# Reshaping a nanobody against a TetR family C-terminal domain

A helix-borne tryptophan is the landmark of this site, on a TetR family transcriptional regulator C-terminal domain-containing protein from Streptomyces. The binder is a 126-residue nanobody. Every structure here, and every gain, loss or tie, is a computational estimate rather than a measurement.

Target sequence: MDMIGDNLCRPGFRGCGFLNAAAEYPDPTHRVRVRIAEHRRWFHGVLRAVVRDAGHPDPERVARTLVVLRDGAMVGGYLDDPRAIRATLREAAENLLTS

Starting nanobody: QVQLVESGGGLVQAGGSLRLSCAVSGRTSLIIGMGWFRQAPGKEREFVATIERSDDSTLYADSVKGRFTISRDTAKNMVFLQMNSLKIEDTALYYCAVMGLLEATPYMGPDTVSYWGQGTQVTVSS

Structure prediction before any mutation:
């Protein structure tokens, strides 16, 4: 789960290796879980900054919503149509940032 | 949707310097990272440098560390690449690149780039 593991949630919405790996390692102190948590903290921080820069009054809450949407889209892309899911997520994210 | 316009390329002697600029316009609200890639004739496009929007953290290819510096102007949506101590091997078409929120990964690669510029040529002569 080193540099290769950093690419487990690749663009294309075909599932997320981090979500699958987290299910196999329930102990949050396991090194796999630590790496997953680091990635998610980074991603949440980037989302917060984007939402804040857009002038939204509650950037923390909106960032959490975007994380939920992306997690759902990764599963949806694996189980359904990844191109349609990606388009839906993009539209939802844009609407959320401008609402 | 997003437009990238590079400038600053040209012909320079080995050991010289150039500064590349990229103006980013359009729907920029979903952009989380900006960077530079390059492509020499007959080779694949390769990563050069990236800067993250959230904290301005930077990452460089080993071949350019210590010689190139990426920076940005947040007010003007511009990204720059200061290239010092240029070598003949740095000759390439240099592309501005941005990574969108939905393609986000900690490391920008060609498959995570959402929008590319047209490229600006840098030619280093002996």
């Amino acid at each position: 789960m080193d540099m290769i593991g950093d690419n487990l949630c690749r663009p294309g919405f075909r599932g997320c290796g981090f979500l699958n790996a987290a299910a196999e390692y329930p102990d949050p102190t396991h090194r796999v879980r630590v790496r997953i948590a680091e990635h998610r903290r980074w991603f949440h921080g980037v989302l917060r900054a984007v939402v804040r820069d857009a002038g939204h009054p509650d950037p923390e809450r909106v960032a959490r919503t975007l994380v939920v949407l992306r997690d759902g889209a990764m599963v949806g892309g694996y189980l359904d149509d990844p191109r349609a899911i990606r388009a839906t997520l993009r539209e939802a994210a844009e609407n959320l940032l401008t609402s | 949707q997003v437009q990238l316009v590079e400038s600053g390329g040209g012909l320079v002697q080995a050991g010289g310097s150039l500064r590349l600029s990229c103006a980013v316009s359009g729907r920029t609200s979903l952009i989380i990272g900006m960077g530079w890639f390059r492509q020499a004739p007959g080779k694949e496009r390769e990563f050069v440098a990236t800067i993250e929007r959230s904290d301005d953290s930077t990452l460089y290819a080993d071949s350019v560390k210590g010689r190139f510096t990426i920076s940005r102007d947040t007010a003007k949506n511009m990204v720059f690449l200061q290239m010092n101590s240029l070598k003949i091997e740095d000759t390439a078409l240099y592309y501005c690149a941005v990574m969108g929120l939905l393609e986000a990964t900690p490391y920008m690669g060609p498959d995570t780039v959402s929008y590319w510029g047209q490229g600006t040529q840098v030619t280093v002569s002996s």

Numbering runs sequentially along each chain, not by an antibody scheme, and all changes are to the binder.

At the start, the binder's CDR1 forms a salt bridge from R27 to target E94, and lays L30 on target E94 and L97 and I32 on target V46. In CDR2, E52 hydrogen-bonds to the landmark, target W42. In CDR3, L101 meets target L47, L102 meets target L89 and R90, and E103 pairs with target R86, while A104 and P106 rest on the tryptophan.

## R53L + S54Q

With R53L + S54Q in place, the target is predicted to be engaged less well than by the starting design. These CDR2 residues only graze the target, R53 at V50 and D53, S54 at V46 and A49. Leucine removes a positive charge near the target's aspartate, a possible cost, but the variant has no reliable pose to check.

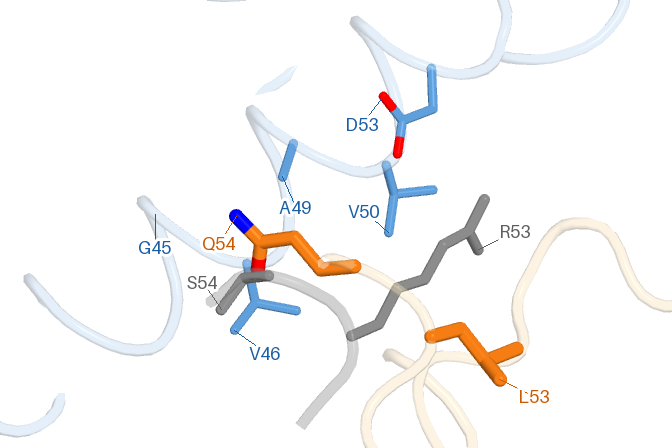
R53L and S54Q near target V46, A49, V50 and D53, with old side chains gray, new ones orange and target residues blue. The close-ups each come from a single predicted structure, whose polar contacts are dashed; the text follows the consensus of the predictions, so the two can differ.

## I31L + E52I

Swap in I31L + E52I and the binder is expected to bind much like the running best. CDR1 position 31 brushes target V50 with either side chain. Isoleucine at 52 gives up the hydrogen bond to target W42 for a faint touch on V46, so that bond seems dispensable.

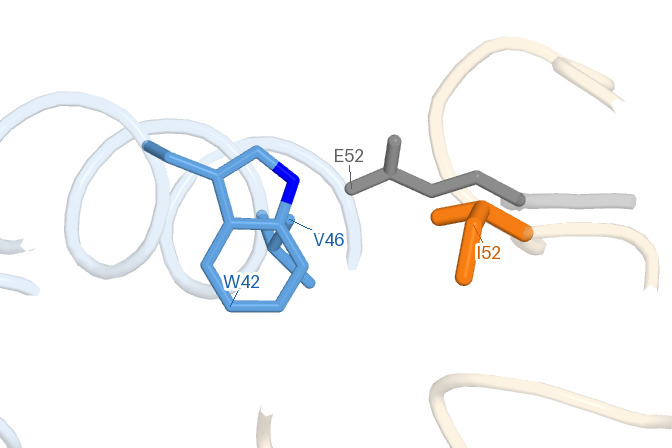
E52I beside target W42 and V46.

## S29G + R53N + S54R

Computed against the running best, S29G + R53N + S54R is negative for binding. Glycine strips CDR1 of a side chain that skims target V50 and L97, while CDR2's arginine moves one place along. With no dependable pose, the cause stays open.

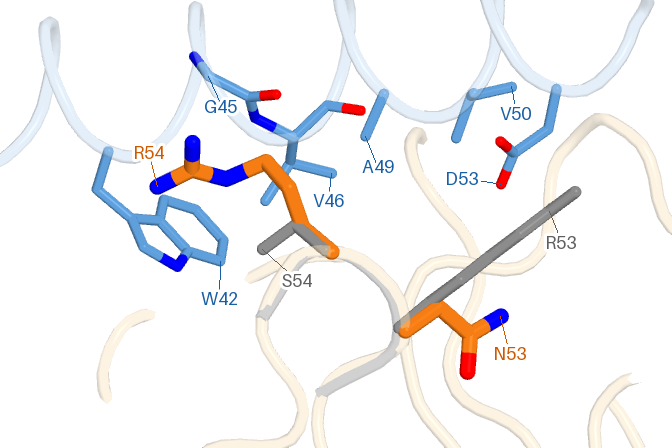
R53N and S54R, laid onto the earlier design's pose, near target V46, A49, V50 and D53.

## L102P + E103Q

Should L102P + E103Q be made, recognition of the target is predicted to deteriorate. Proline constrains CDR3 where leucine lies against target L89 and R90, and glutamine lacks the charge that pairs with target R86. Either could matter, and the new pose is uncertain.

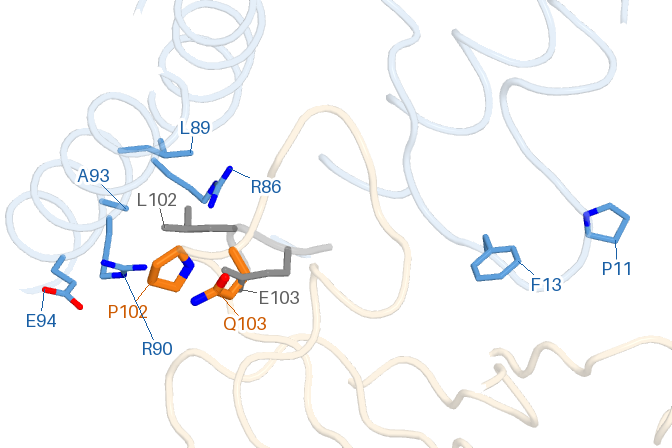
L102P and E103Q near target P11, R86, L89 and R90.

## E103N + P106I

The binder is altered by E103N + P106I, and its modelled grip loosens. Asparagine cannot keep the salt bridge to target R86, and isoleucine replaces a rigid ring seated on target H39 and W42. The model cannot place this variant firmly enough to separate the effects.

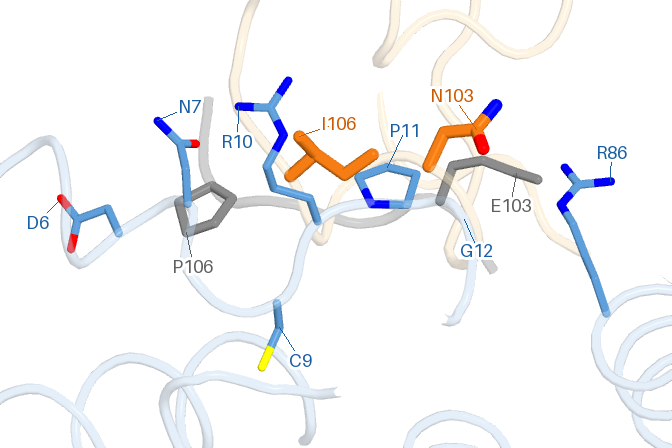
E103N and P106I, laid onto the earlier design's pose, with target D6, P11 and R86.

## Y107L + D111N

By prediction, Y107L + D111N appears neutral. Both positions lie at the margin of CDR3's footprint: Y107 has no lasting contact, and D111 only skims target R10 and P11. That fits a tie, although the variant's own pose is unresolved.

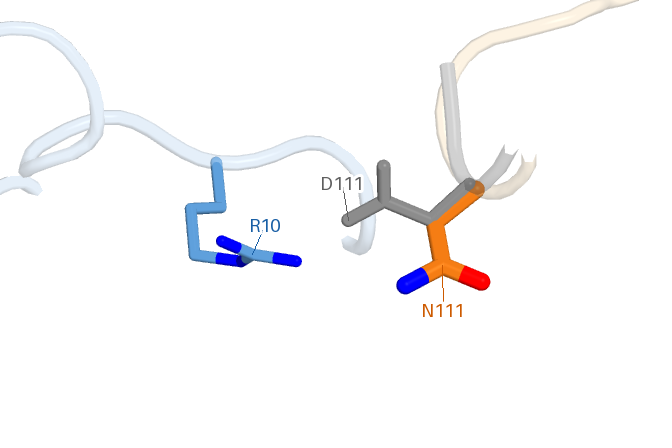
D111N, laid onto the earlier design's pose, beside target R10.

## L102W + Y107F

With L102W + Y107F in place, predicted engagement falls below the running best. Position 107 loses only a hydroxyl, whereas 102 brings a large indole to leucine's place by target L89 and R90. Crowding is plausible, but no trustworthy pose confirms it.

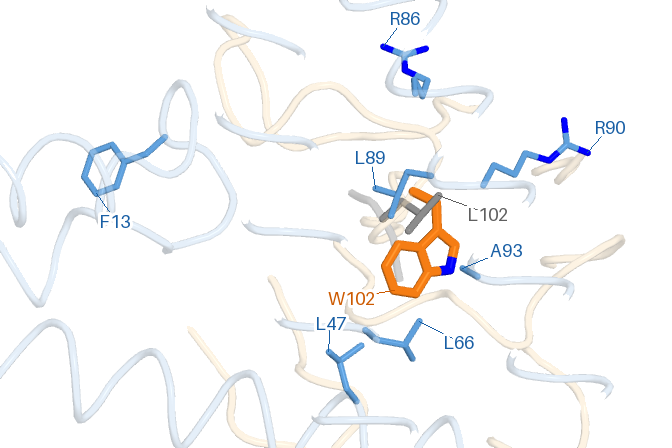
L102W among target F13, R86, L89 and R90.

## S29R + Y107H

Swap in S29R + Y107H and the result is a stronger predicted binder. Where serine hardly reaches the target, R29 forms a salt bridge with target E94 and lies along L97 and T98. Arginine suits such a surface, with a charged tip for the acid and a long stem for the leucine. Binder L30 also gains target R90, while H107 makes no stable contact. The contacts point to R29, though it is not tested alone. Both changes enter the running best.

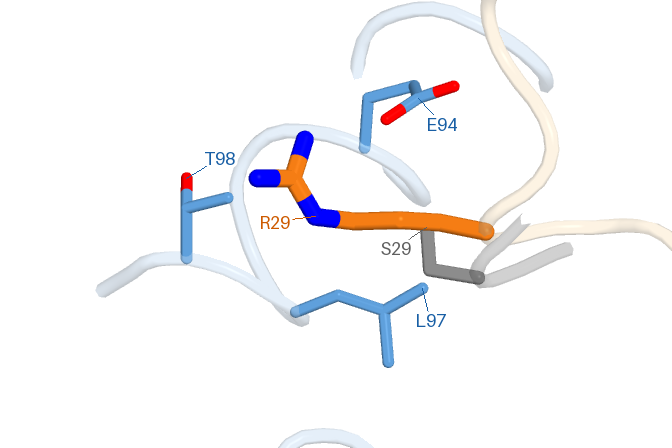
S29R beside target E94, L97 and T98.

## S54P + T105Y

The computed outcome for S54P + T105Y against the running best is flat. P54 settles on target A49. Unlike threonine, which grazes target W42, Y105 reaches target D6, C9 and H39 and hydrogen-bonds to the backbone of D6 and N7. Binder E103 gains a salt bridge to target R90, but binder L30, E52 and L102 each lose contact elsewhere. The trades may cancel, and neither change is kept.

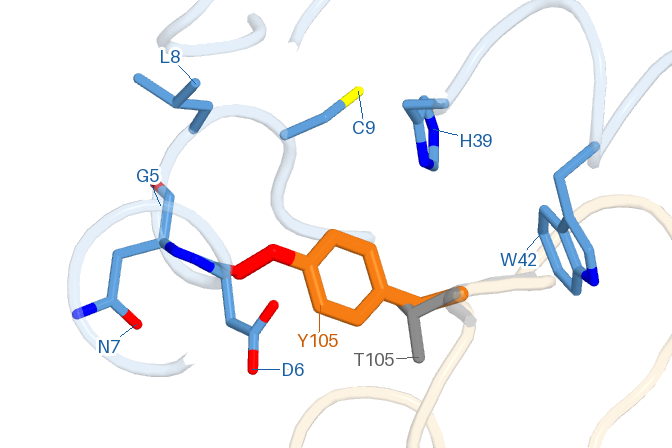
T105Y with target D6, N7, C9, H39 and W42.

## L30F + E103D + T105N

Should L30F + E103D + T105N be made, recognition is expected to decline. L30 already fits against target R90, A93, E94 and L97, where a ring may be too bulky. Aspartate shortens the reach toward target R86, and position 105 has little contact to lose. No firm pose settles which matters.

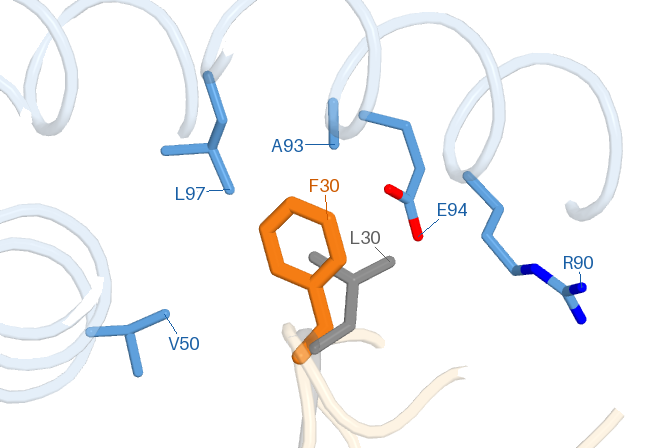
L30F near target R90, A93, E94 and L97.

## R53Y + S54A + G100I

R53Y + S54A + G100I alters the binder, and its predicted grip loosens sharply. In the running best, R53 covers target V50 and forms a salt bridge with target D53, which tyrosine cannot reproduce. S54 contributes little contact and G100 none that lasts, but a branched residue in place of glycine could distort CDR3. The pose is too uncertain to tell.

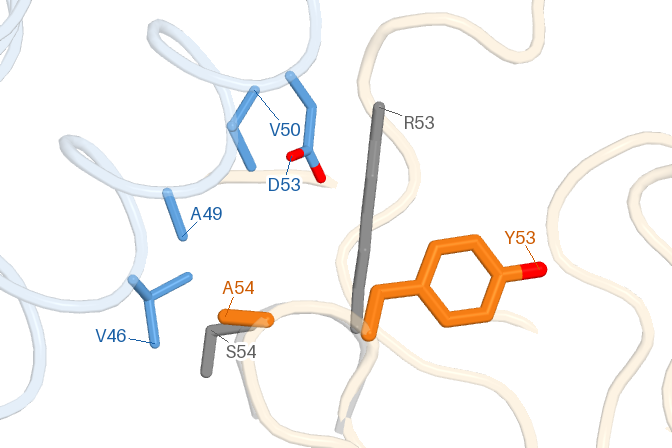
R53Y and S54A, laid onto the earlier design's pose, near target V46, A49, V50 and D53.

## R29Y + P106F

In the calculations, R29Y + P106F appears to compromise binding. Tyrosine removes the charge facing target E94, and phenylalanine puts a larger ring where proline meets target H39 and W42. Both are possible costs, with no convincing pose to judge from.

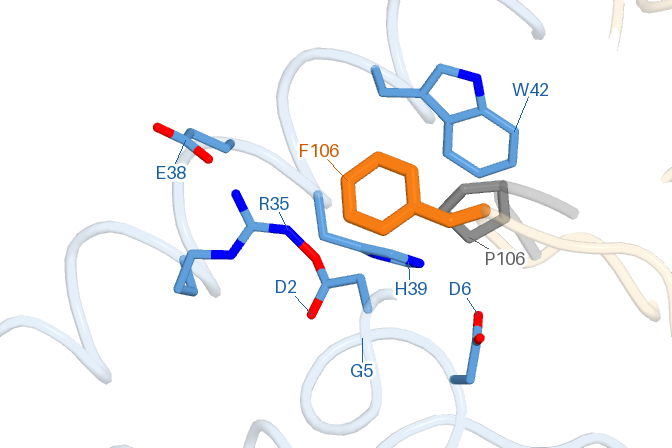
P106F near target D6, H39 and W42.

## L101M + A104T

With L101M + A104T in place, the target is predicted to be engaged far less well. L101 sits against target F43 and L47. A104 tucks against target W42 and F43 and makes a backbone hydrogen bond to target R70. A branched threonine may not fit there, but the pose is unresolved and methionine could share the blame.

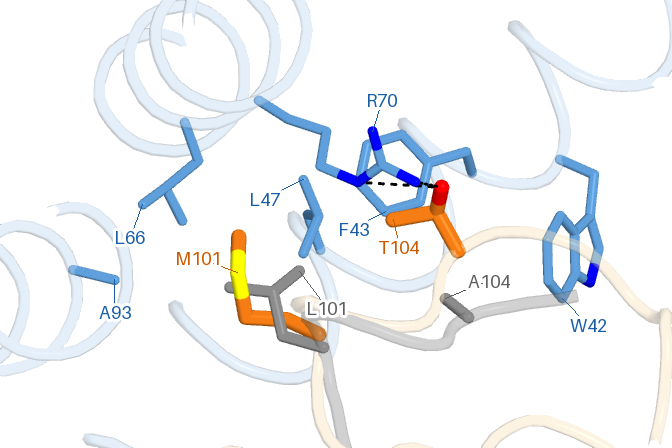
L101M and A104T among target W42, F43, L47 and R70.

## R53T + E103L + P106G

Swap in R53T + E103L + P106G and the binder ends up far weaker in the model. The changes remove the charges paired with target D53 and R86, along with the ring resting on target H39 and W42. Glycine may also slacken CDR3. Without a credible pose, the loss belongs to the set.

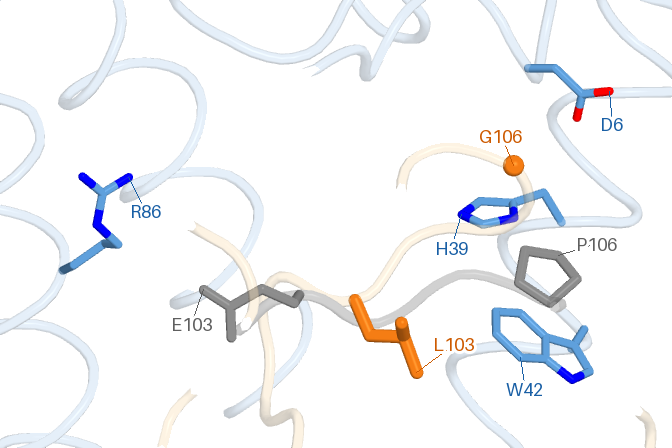
E103L and P106G with target H39, W42 and R86.

## R27Q + L102V

Computed against the running best, R27Q + L102V comes out level. R27 by now only brushes target E94, as does glutamine. Valine keeps leucine's contacts with target F13, R86 and L89, so a smaller aliphatic residue seems adequate. Binder S54 gains target V46 while L30 loses target R90. Neither change is carried forward.

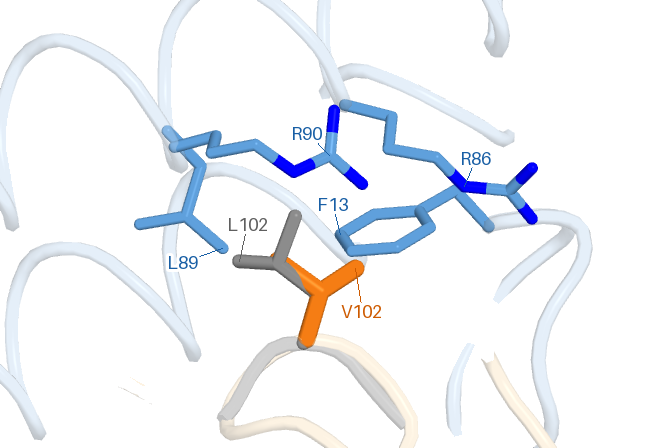
L102V among target F13, R86, L89 and R90.

## L101W + E103L

Should L101W + E103L be made, recognition is predicted to improve greatly. Leucine at 101 touches target F43 and L47, whereas tryptophan spans target L47, L66, R70, L89 and A93, apparently filling a largely nonpolar pocket between helices. L103 gives up the salt bridge to target R86 and has no steady contact. Binder R29 gains target A54 and binder S54 gains target V46, while L30 and L102 shed some packing.

The indole is the likelier source of the gain, though it is not isolated. The R86 salt bridge is evidently not required here, which cautions against blaming position 103 for earlier losses. This becomes the running best.

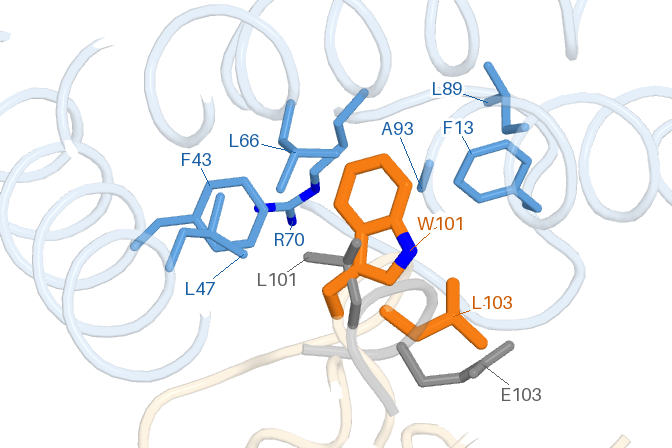
L101W and E103L, with target L47, L66, R70, L89 and A93.

## I32V + E52I + P106R

The binder is altered by I32V + E52I + P106R, and its modelled grip tightens. V32 keeps target V46 and V50 but leaves target W42. I52 now lies against that tryptophan in place of a hydrogen bond, and R106 takes over proline's contact with it. Binder L102 gains target R70, while W101 loses target L89.

Better packing around the tryptophan may explain the gain. E52I was part of an earlier tie, so it may depend on its neighbours. All three changes are carried forward.

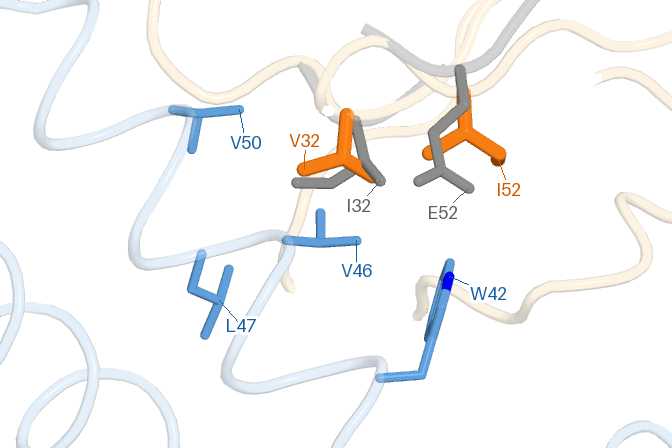
I32V and E52I near target W42, V46 and V50.

## R53F + S54L + L102Y

In the model, R53F + S54L + L102Y appears to compromise binding severely. F53 loses arginine's hold on target V50, while L54 covers target G45 and V46. Y102 exchanges target R86 and R90 for F13 and L89 and adds a backbone hydrogen bond to target R70. Binder W101 gains some packing, but R27, L30 and I52 lose theirs on target E94, A93 and W42, respectively. The added bulk may shift the whole binder, costing more than the local gains repay.

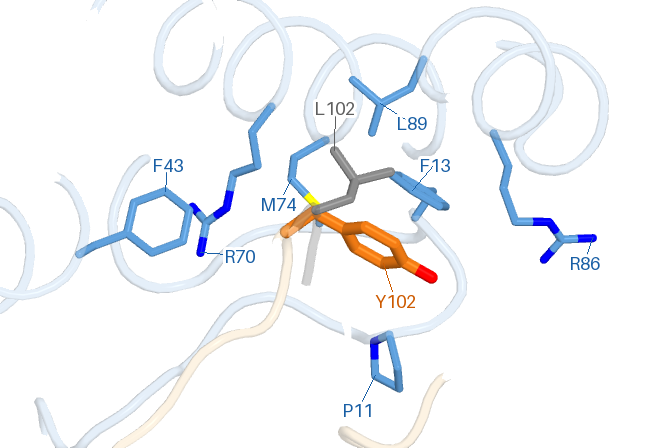
L102Y among target F13, R70, R86 and L89.

## R29Y + R106H

With R29Y + R106H in place, predicted engagement is worse than for the running best. Y29 keeps target L97 but loses target A54 and the salt bridge to E94. H106 stays on target W42 and adds a hydrogen bond to it. Binder W101 regains target L89, but R27 and L102 lose contacts. Both variants carrying R29Y fare worse, which suggests that the charge matters, though each includes a change at 106.

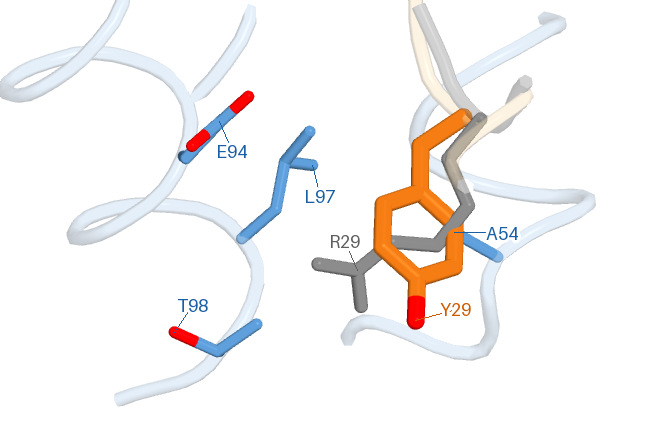
R29Y near target A54, E94, L97 and T98.

## The resulting design and what the target wants

The overall best carries S29R + I32V + E52I + L101W + E103L + P106R + Y107H. It is predicted to bind far better than the start, with moderate confidence in the modelled interface.

Final nanobody: QVQLVESGGGLVQAGGSLRLSCAVSGRTRLIVGMGWFRQAPGKEREFVATIIRSDDSTLYADSVKGRFTISRDTAKNMVFLQMNSLKIEDTALYYCAVMGWLLATRHMGPDTVSYWGQGTQVTVSS

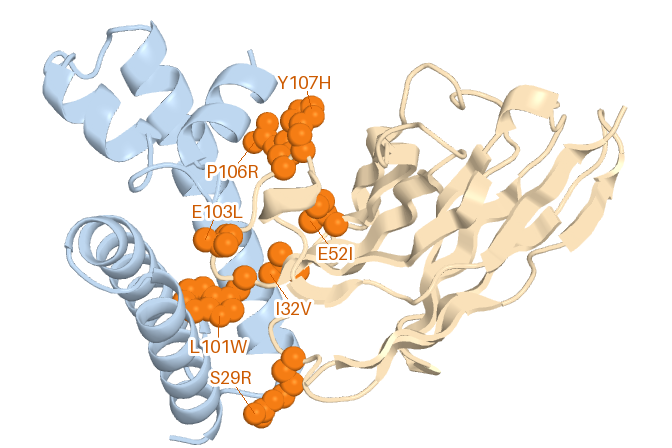
The whole final complex, with the target pale blue, the binder pale orange and side chains that differ from the start as orange spheres.

The predictions favor a large aromatic at binder position 101, against target L47, L66 and A93. Around target W42 they favor isoleucine at 52, a small alanine at 104 and arginine at 106, with valine at 32 covering target V46 and V50. In CDR1 they favor arginine at 29 opposite target E94 and leucine at 30 on target A93 and L97. Binder R27 pairs with target E91 in the final model, though glutamine was tolerated earlier.

They also favor keeping binder R53 over target V50, since every variant replacing it fares worse, and a modest aliphatic residue at 102, where leucine or valine serves. Position 103 needs no negative charge alongside W101.

The changes to avoid are proline or aromatics at 102, tyrosine at 29 and, more tentatively, extra bulk at 30, 100 or 104. All were tried in combination, so these cautions are inferences. Added hydrogen bonds do not by themselves signal better predicted binding here, and the largest computed gain accompanies broader nonpolar packing between the target's helices.